User: How can a small protein grip a sheet where greasy and aromatic side chains lie among charges of both signs? That is the problem posed by this site on a Pseudomonas DUF3757 domain-containing protein.

Target: MRTLAHSLPLGTGLKATWVPLLLASLIACTTGTHLPNAIGMCPGVRSIEQVKQQEGYSYYAISPGGGWSGENPQAQEHYLKGLVFESAAILTVAQSPTRPEYHFVACDYVGPEPLAFLRLAKHFPDRPRAVGPNWTAQDYCEADSVEECQFTVLNPLP

Starting minibinder, 66 residues: MKRYALYAKRKGNILFLYVKDRKTGKERLFRRLMVGGKITEEVIAELEYMIEQAKREFPDIEIVDQ

This is the structural model for those sequences.
């Protein structure tokens, strides 16, 4: 969290005084327990927000967990209302000389018009694990609802 | 000639992957891929993934250039 009013007339003269103490408290909390894995899923359509771009729309979802984003440069405004969840996939991008290996979940939504298609993606530092019988061995899940394509998020990020 | 063909058609920023069954002449939409303005590592990984899914689901499939 940051502030942008600049700076943060934020808290004040006490801000710097306790940063080391707060960090020590956080470190003690994280080192004392194994954080449980979390259940994740694709965003439901009602939680998807759209933002007009110079061409088309971009999309994001804060729930569940934030970090879901995508775009369709040829989308019209009304496409979002008609989108229906279609599928989820768990993928890995191999490392390159400038970037380590990373993983993402892609969530696909389709509407009635030919170009009414949205892919939301979220990146994960550890590969999520598919949960439930609707996932294939290739980590693909086609189902009627996002709850039918759940996955485990390992060591969830704050 | 292989029984199945996987081929792509692009409409705007969406790549549509079709599987044609050459024995029956029928084709169906297999997958959609958002390609955007630039081909990224994620787009390539997703396309390779979809091709591998097609190879596993449809025996005797040929990947046809656009």
């Amino acid at each position: 969290m940051r502030t942008l009013a600049h700076s943060l007339p934020l808290g004040t003269g006490l801000k710097a005084t306790w940063v080391p103490l707060l960090l020590a408290s956080l470190i003690a909390c994280t080192t004392g327990t194994h954080l449980p894995n979390a259940i994740g899923m694709c965003p439901g359509v009602r939680s998807i927000e759209q933002v007009k771009q110079q061409e088309g729309y971009s999309y994001y979802a804060i729930s569940p967990g934030g970090g879901w984003s995508g775009e369709n440069p040829q989308a019209q405004e009304h496409y979002l209302k008609g989108l229906v969840f279609e599928s989820a996939a768990i993928l890995t991008v191999a490392q390159s000389p400038t970037r380590p290996e990373y993983h993402f979940v892609a969530c696909d939504y389709v509407g009635p018009e030919p170009l009414a298609f949205l892919r939301l993606a979220k990146h994960f530092p550890d590969r999520p694990r598919a949960v439930g019988p609707n996932w294939t061995a290739q980590d693909y899940c086609e189902a009627d609802s996002v709850e039918e394509c759940q996955f485990t998020v390992l060591n969830p990020l704050p | 000639m292989k029984r199945y063909a996987l081929y792509a058609k692009r409409k705007g920023n969406i790549l549509f992957l079709y599987v044609k069954d050459r024995k029956t002449g029928k084709e169906r939409l297999f997958r959609r891929l958002m390609v955007g303005g630039k081909i990224t590592e994620e787009v390539i990984a997703e396309l390779e993934y979809m091709i591998e899914q097609a190879k596993r689901e449809f025996p005797d499939i040929e990947i046809v250039d656009q």

Advisor: It must cover the nonpolar patches while giving nearby charges partners or access to water. The starting binder's helix lies over target Leu91, Phe104, Arg119 and Tyr140, while its strands meet Leu115 and Phe117. Every structure and outcome here is a model's prediction, with no experiment behind it.

User: What does Q53V/R56S do in the binder's helix?

Advisor: This mutant scores far below the starting design. Binder Gln53 rests on target Tyr140, whereas valine only grazes Gln138. Ser56 keeps arginine's contact with target Gln138 and adds a hydrogen bond. Shortening both side chains may leave this edge poorly covered, though their effects can't be separated.

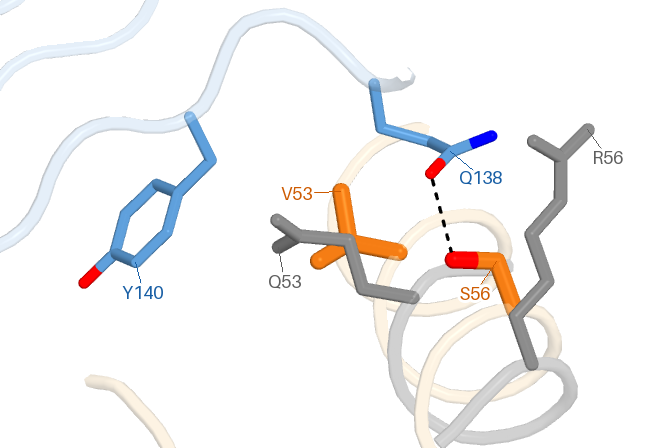
Q53V/R56S beside target Gln138 and Tyr140, with old side chains gray, new ones orange and target residues blue. These views use one predicted model apiece and draw its polar contacts as dashes; some don't hold up in repeat predictions, and the text doesn't count them.

User: How about N13K/I14L/E42D/A45V?

Advisor: Computed binding drops sharply. Binder positions 13 and 14 keep their contacts, and Val45 settles against target Leu91 and Val93. Asp42 still hydrogen-bonds to target Tyr102 and His123 but loses glutamate's salt bridge to Arg119. Being one carbon shorter, it plausibly can't reach all three, although any of the swaps could contribute.

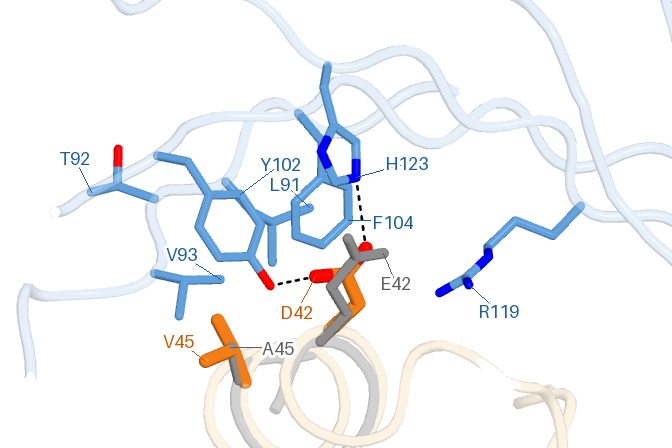
E42D and A45V near target Leu91, Val93, Tyr102, Arg119 and His123.

User: And F16A/R56S?

Advisor: It is predicted to bind much worse. Binder Phe16, on the second strand, only brushes target Pro114, and alanine makes no steady contact. Ser56 hydrogen-bonds to target Gln138 without arginine's packing, and binder Glu42 loses its salt bridge to target Arg119. R56S is shared with the first mutant, making it a suspect.

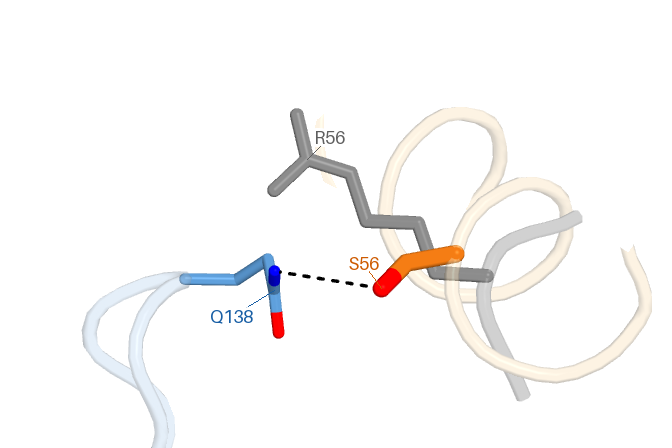
R56S next to target Gln138.

User: What happens with N13S/E46F?

Advisor: The pair is predicted to be harmless, scoring about level with the start, which remains the running best. In the binder's loop, Ser13 keeps the backbone hydrogen bond to target Gln74 and adds another bond to it. On the helix, Phe46 gives up glutamate's salt bridge to target Arg119 but spreads across Ala89, Leu91, Phe104, Ala106 and Arg119. Nonpolar contact may repay the lost charge pair.

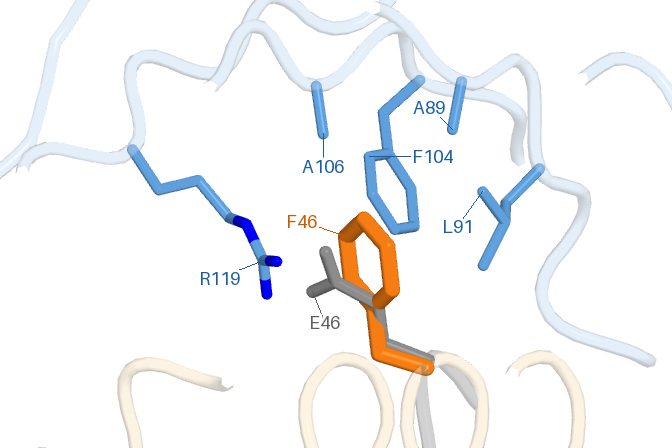
E46F among target Ala89, Leu91, Phe104, Ala106 and Arg119.

User: What about F16M/Y49N?

Advisor: Computed binding goes down. Binder Met16 skims target Pro114 as phenylalanine does. On the helix, Asn49 retains target Leu91 and the hydrogen bond to Gln138's backbone, but loses tyrosine's packing against Ala89 and Gln138 and its bond to Asp139's backbone. A small amide probably fills this spot less well than a ring.

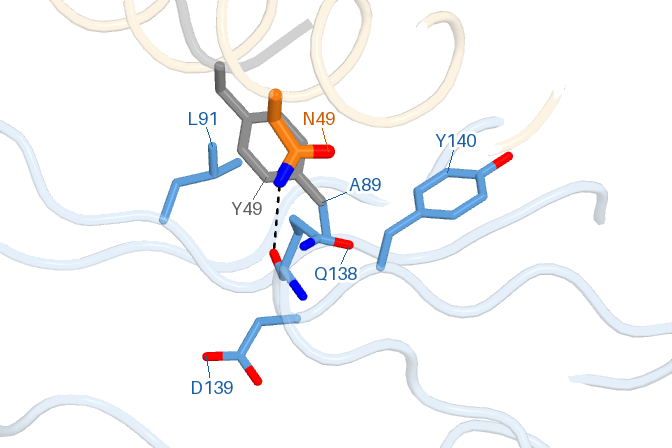
Y49N by target Ala89, Leu91, Gln138 and Asp139.

User: How does I14Q/F16L/M34A/R56Y fare?

Advisor: It scores well below the running best. On the binder's strands, Gln14 loses target Leu115, Leu16 finds no steady partner, and Ala34 loses target Asn72. Tyr56 still lies against target Gln138, but binder Glu42 parts from target Tyr102 and Arg119. Thinner nonpolar cover around target Phe117 is one possible cause among several.

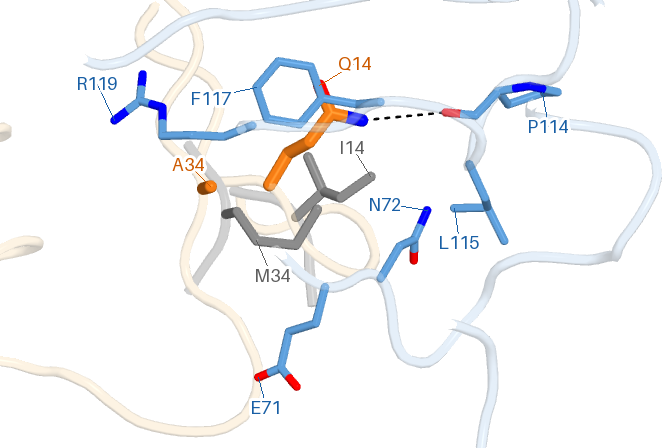
M34A and I14Q near target Asn72, Leu115, Phe117 and Arg119.

User: Suppose the swaps are R31F/Q53F.

Advisor: They are predicted to be very harmful. Binder Arg31, on the third strand, and Gln53 both lean on target Tyr140. With phenylalanines there, the complex has no reliable modelled arrangement, so crowding by the two rings is only a guess.

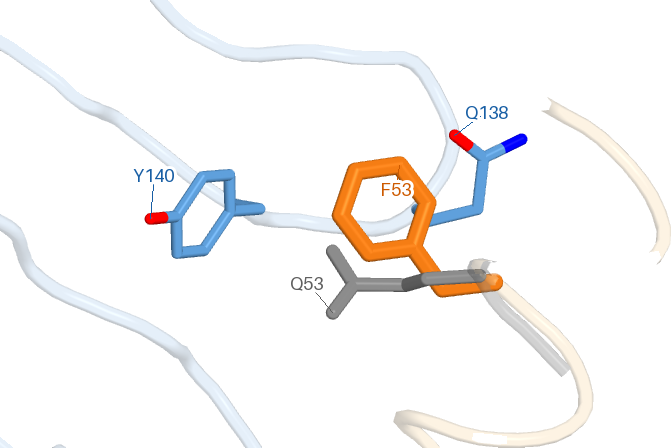
Q53F laid onto the earlier design's pose, beside target Gln138 and Tyr140.

User: And N13D/R31V?

Advisor: Computed binding falls steeply. The swaps put a negative charge beside target Pro73 and Gln74 and remove the long arginine that reaches target Tyr140. The binder's placement is too uncertain to show new contacts.

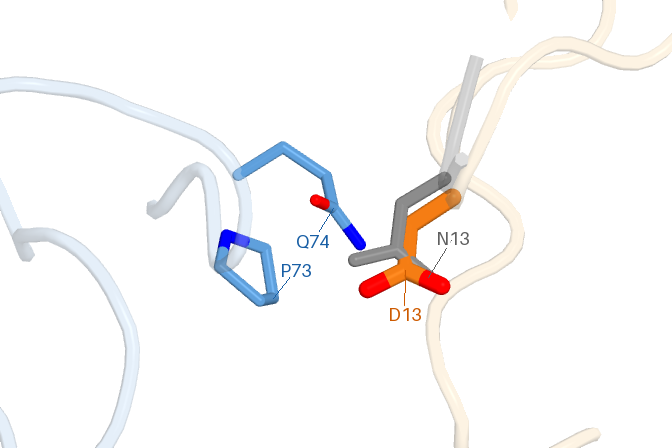
N13D by target Pro73 and Gln74.

User: What comes of R31A/A45S?

Advisor: This mutant is predicted to bind far worse, again without a dependable pose. Binder Ala45 sits just within reach of target Leu91, Thr92 and Val93, where a hydroxyl may be unwelcome. Still, all three mutants lacking binder Arg31 behave alike, suggesting that it helps anchor the complex, though it is never swapped alone.

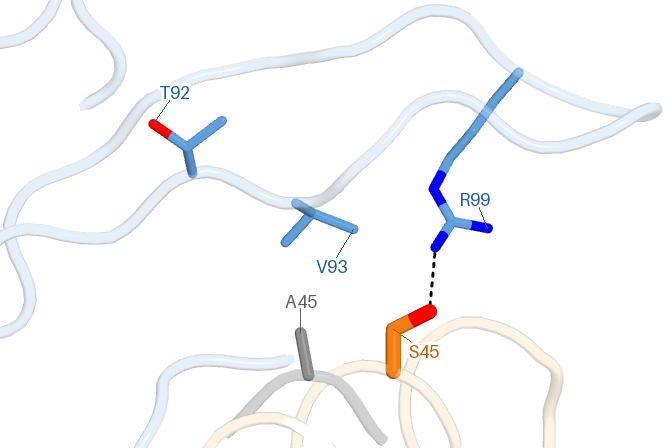
A45S near target Thr92, Val93 and Arg99.

User: What does Y49H/Q53V do?

Advisor: It scores above the start and becomes the running best, so both swaps carry forward. Binder His49 keeps target Leu91 and the bond to Gln138's backbone, gives up Ala89 and Asp139, and joins Val53 against target Tyr140. Binder Arg31 now hydrogen-bonds to that tyrosine and forms a salt bridge with target Glu142. Binder Phe16 settles onto target Pro114, while binder Arg32 loses its bridge to target Glu86.

The smaller ring may let the binder close around Tyr140. Q53V also appears in the first mutant, so its value seems to depend on its neighbours.

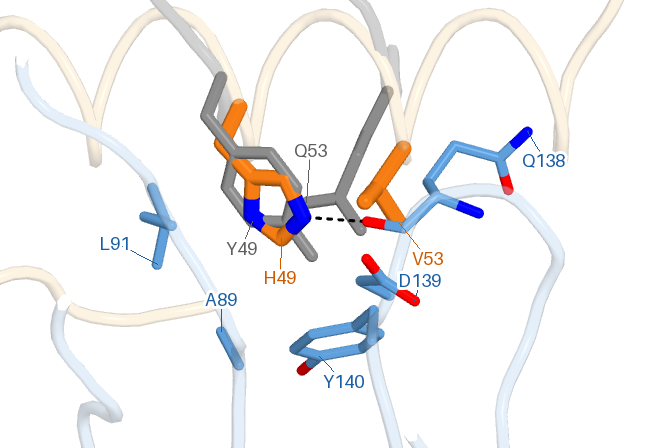
Y49H/Q53V among target Ala89, Leu91, Gln138, Asp139 and Tyr140.

User: On that design, what about N13E/F16H?

Advisor: Computed binding goes down a long way. Binder Glu13 preserves asparagine's contacts with target Pro73 and Gln74. His16 trades packing on target Pro114 for a hydrogen bond to its backbone. Target Arg119 also loses both its contact with binder Met34 and its salt bridge with binder Glu42.

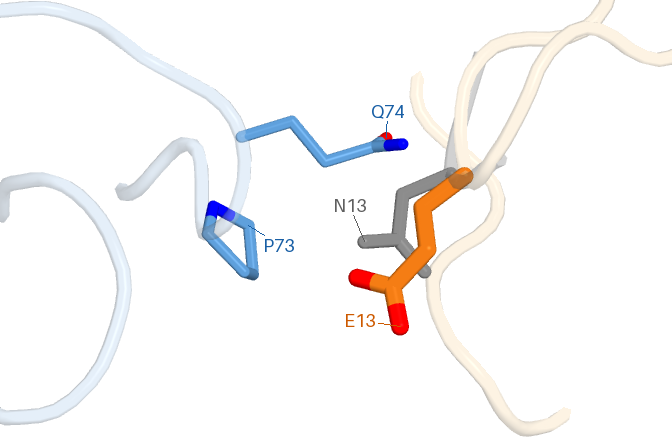
N13E alongside target Pro73 and Gln74.

User: And N13E/K26E?

Advisor: Predicted binding is essentially unchanged, and the running best stays. Binder Glu13 lies against target Pro73 and Gln74 and keeps the backbone hydrogen bond, which needs no particular side chain. Binder position 26 has no steady target contact either way. This points to F16H as the likely liability in the previous mutant, perhaps because proline suits a nonpolar partner.

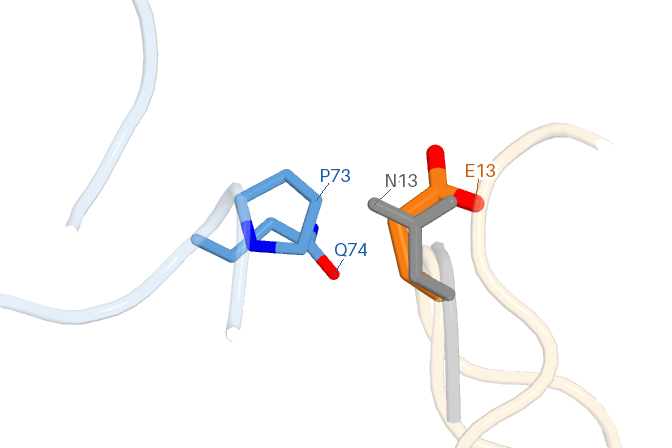
N13E with target Pro73 and Gln74.

User: How does Y7R/I14Y/E46R/E52K turn out?

Advisor: It scores far below the running best, and no trustworthy pose emerges. Binder Tyr7 has no steady target contact to lose, but Ile14 covers target Leu115 and Phe117, Glu52 meets target Gln138, and Glu46 pairs with target Arg119. Arginine at 46 could turn that attraction into repulsion, though the other swaps cloud the cause.

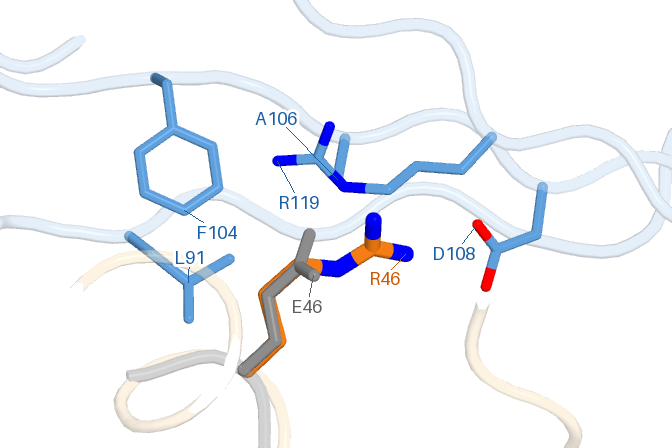
E46R laid onto the earlier design's pose, near target Leu91, Phe104, Asp108 and Arg119.

User: What about M34Y/E46K?

Advisor: These swaps are predicted to be strongly harmful. Binder Lys46 finds a salt bridge with target Asp108 but sits close to the like-charged Arg119 and leaves Leu91 and Phe104. Tyr34 keeps target Phe117 and Arg119 but loses Asn72. The whole binder shifts, pulling its Asn13 off target Pro73 and Gln74 and its Ile14 off Leu115. Repulsion, extra bulk or both may displace it.

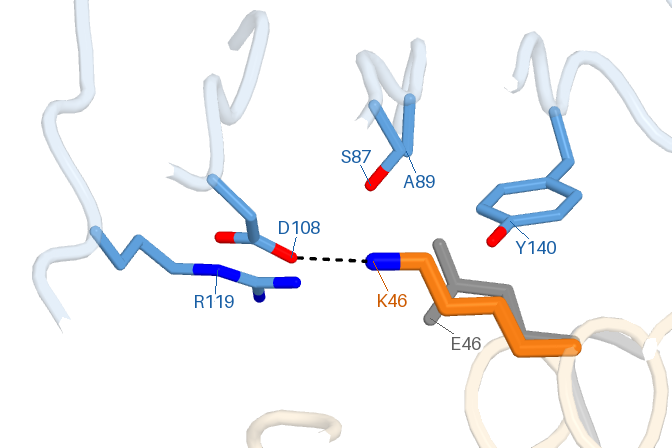
E46K near target Asp108, Arg119 and Tyr140, with the old binder laid onto the new pose.

User: What happens with E41I/H49Y?

Advisor: The mutant is predicted to bind much worse. Binder Ile41 keeps the contact with target Val93 but cannot make glutamate's salt bridge to Arg99. The restored Tyr49 hydrogen-bonds to the target backbone from Gln138 to Tyr140, yet binder Val53 comes off Tyr140 and binder Phe16 off target Pro114. The added bonds apparently don't repay the lost charge pair and packing.

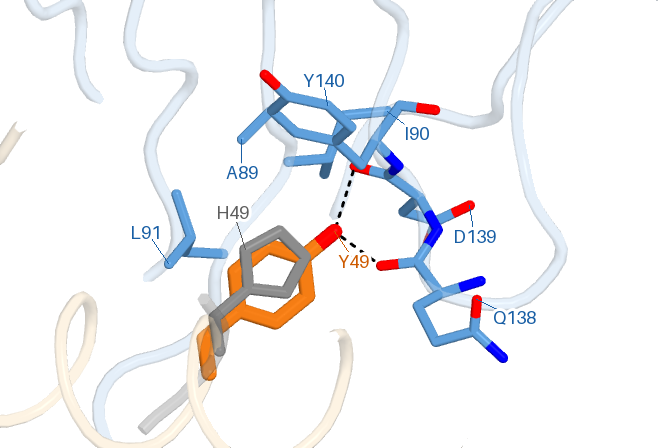
H49Y among target Leu91, Gln138, Asp139 and Tyr140.

User: And K11Y/L33V/G36P/M50K?

Advisor: Computed binding goes up, and this becomes the running best. Binder Tyr11 and Val33 are as peripheral as the residues they replace. In a binder loop, Pro36 rests on target Glu71 and Pro73, where glycine makes no steady contact, and may stiffen the loop. On the helix, Lys50 exchanges methionine's contact with target Tyr140 for a salt bridge to Asp108. Some packing on target Tyr140 and Arg119 is lost elsewhere. Pro36 and Lys50 are the likeliest contributors, but neither is tried alone.

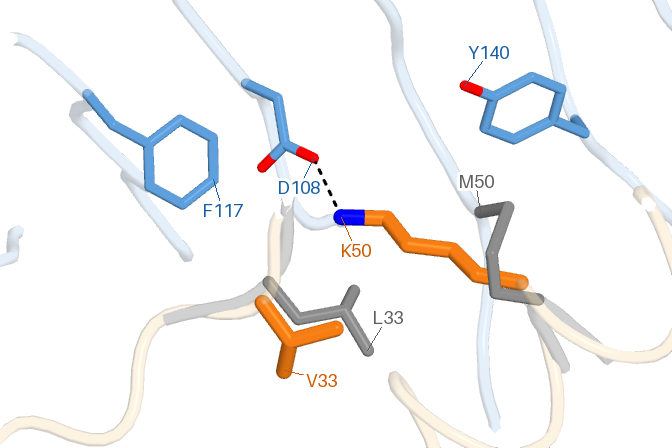
M50K and L33V near target Asp108, Phe117 and Tyr140.

User: Which design is best overall, and what does this target want?

Advisor: The best carries K11Y/L33V/G36P/Y49H/M50K/Q53V. It is predicted to bind better than the start, with a confidently modelled interface.

Final sequence: MKRYALYAKRYGNILFLYVKDRKTGKERLFRRVMVPGKITEEVIAELEHKIEVAKREFPDIEIVDQ

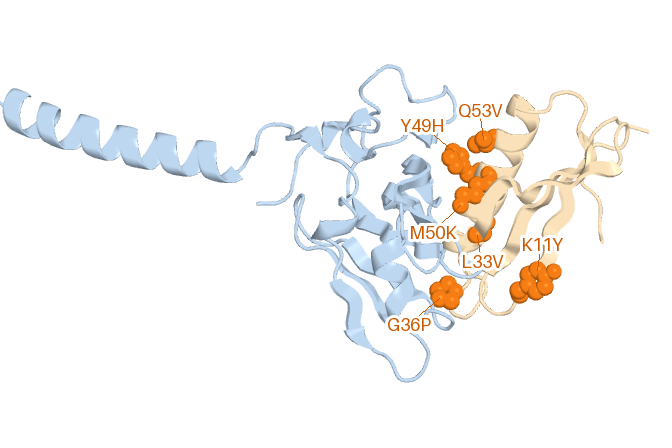
The whole final complex, with the target pale blue, the binder pale orange and side chains that differ from the start as orange spheres.

The predictions favor a nonpolar patch on the binder's strands: Ile14, Phe16 and Met34 across target Pro114, Leu115 and Phe117, with Pro36 against Pro73. Around target Tyr140, they favor a compact ring at binder position 49 paired with valine at 53, plus Arg31 reaching Glu142 and Arg56 lying along Gln138.

Along the helix, the favored charges complement the target's: binder Glu41 for Arg99, a full-length Glu42 for Tyr102, His123 and Arg119, and Lys50 for Asp108. Binder position 46 appears to accept glutamate or phenylalanine, and position 13 tolerates serine or glutamate as well as asparagine.

With the caveat that swaps always come in groups, the predictions argue against replacing binder Arg31, shortening Glu42 or Arg56, putting small or polar residues at 14 and 16, and placing a positive charge at 46 beside target Arg119.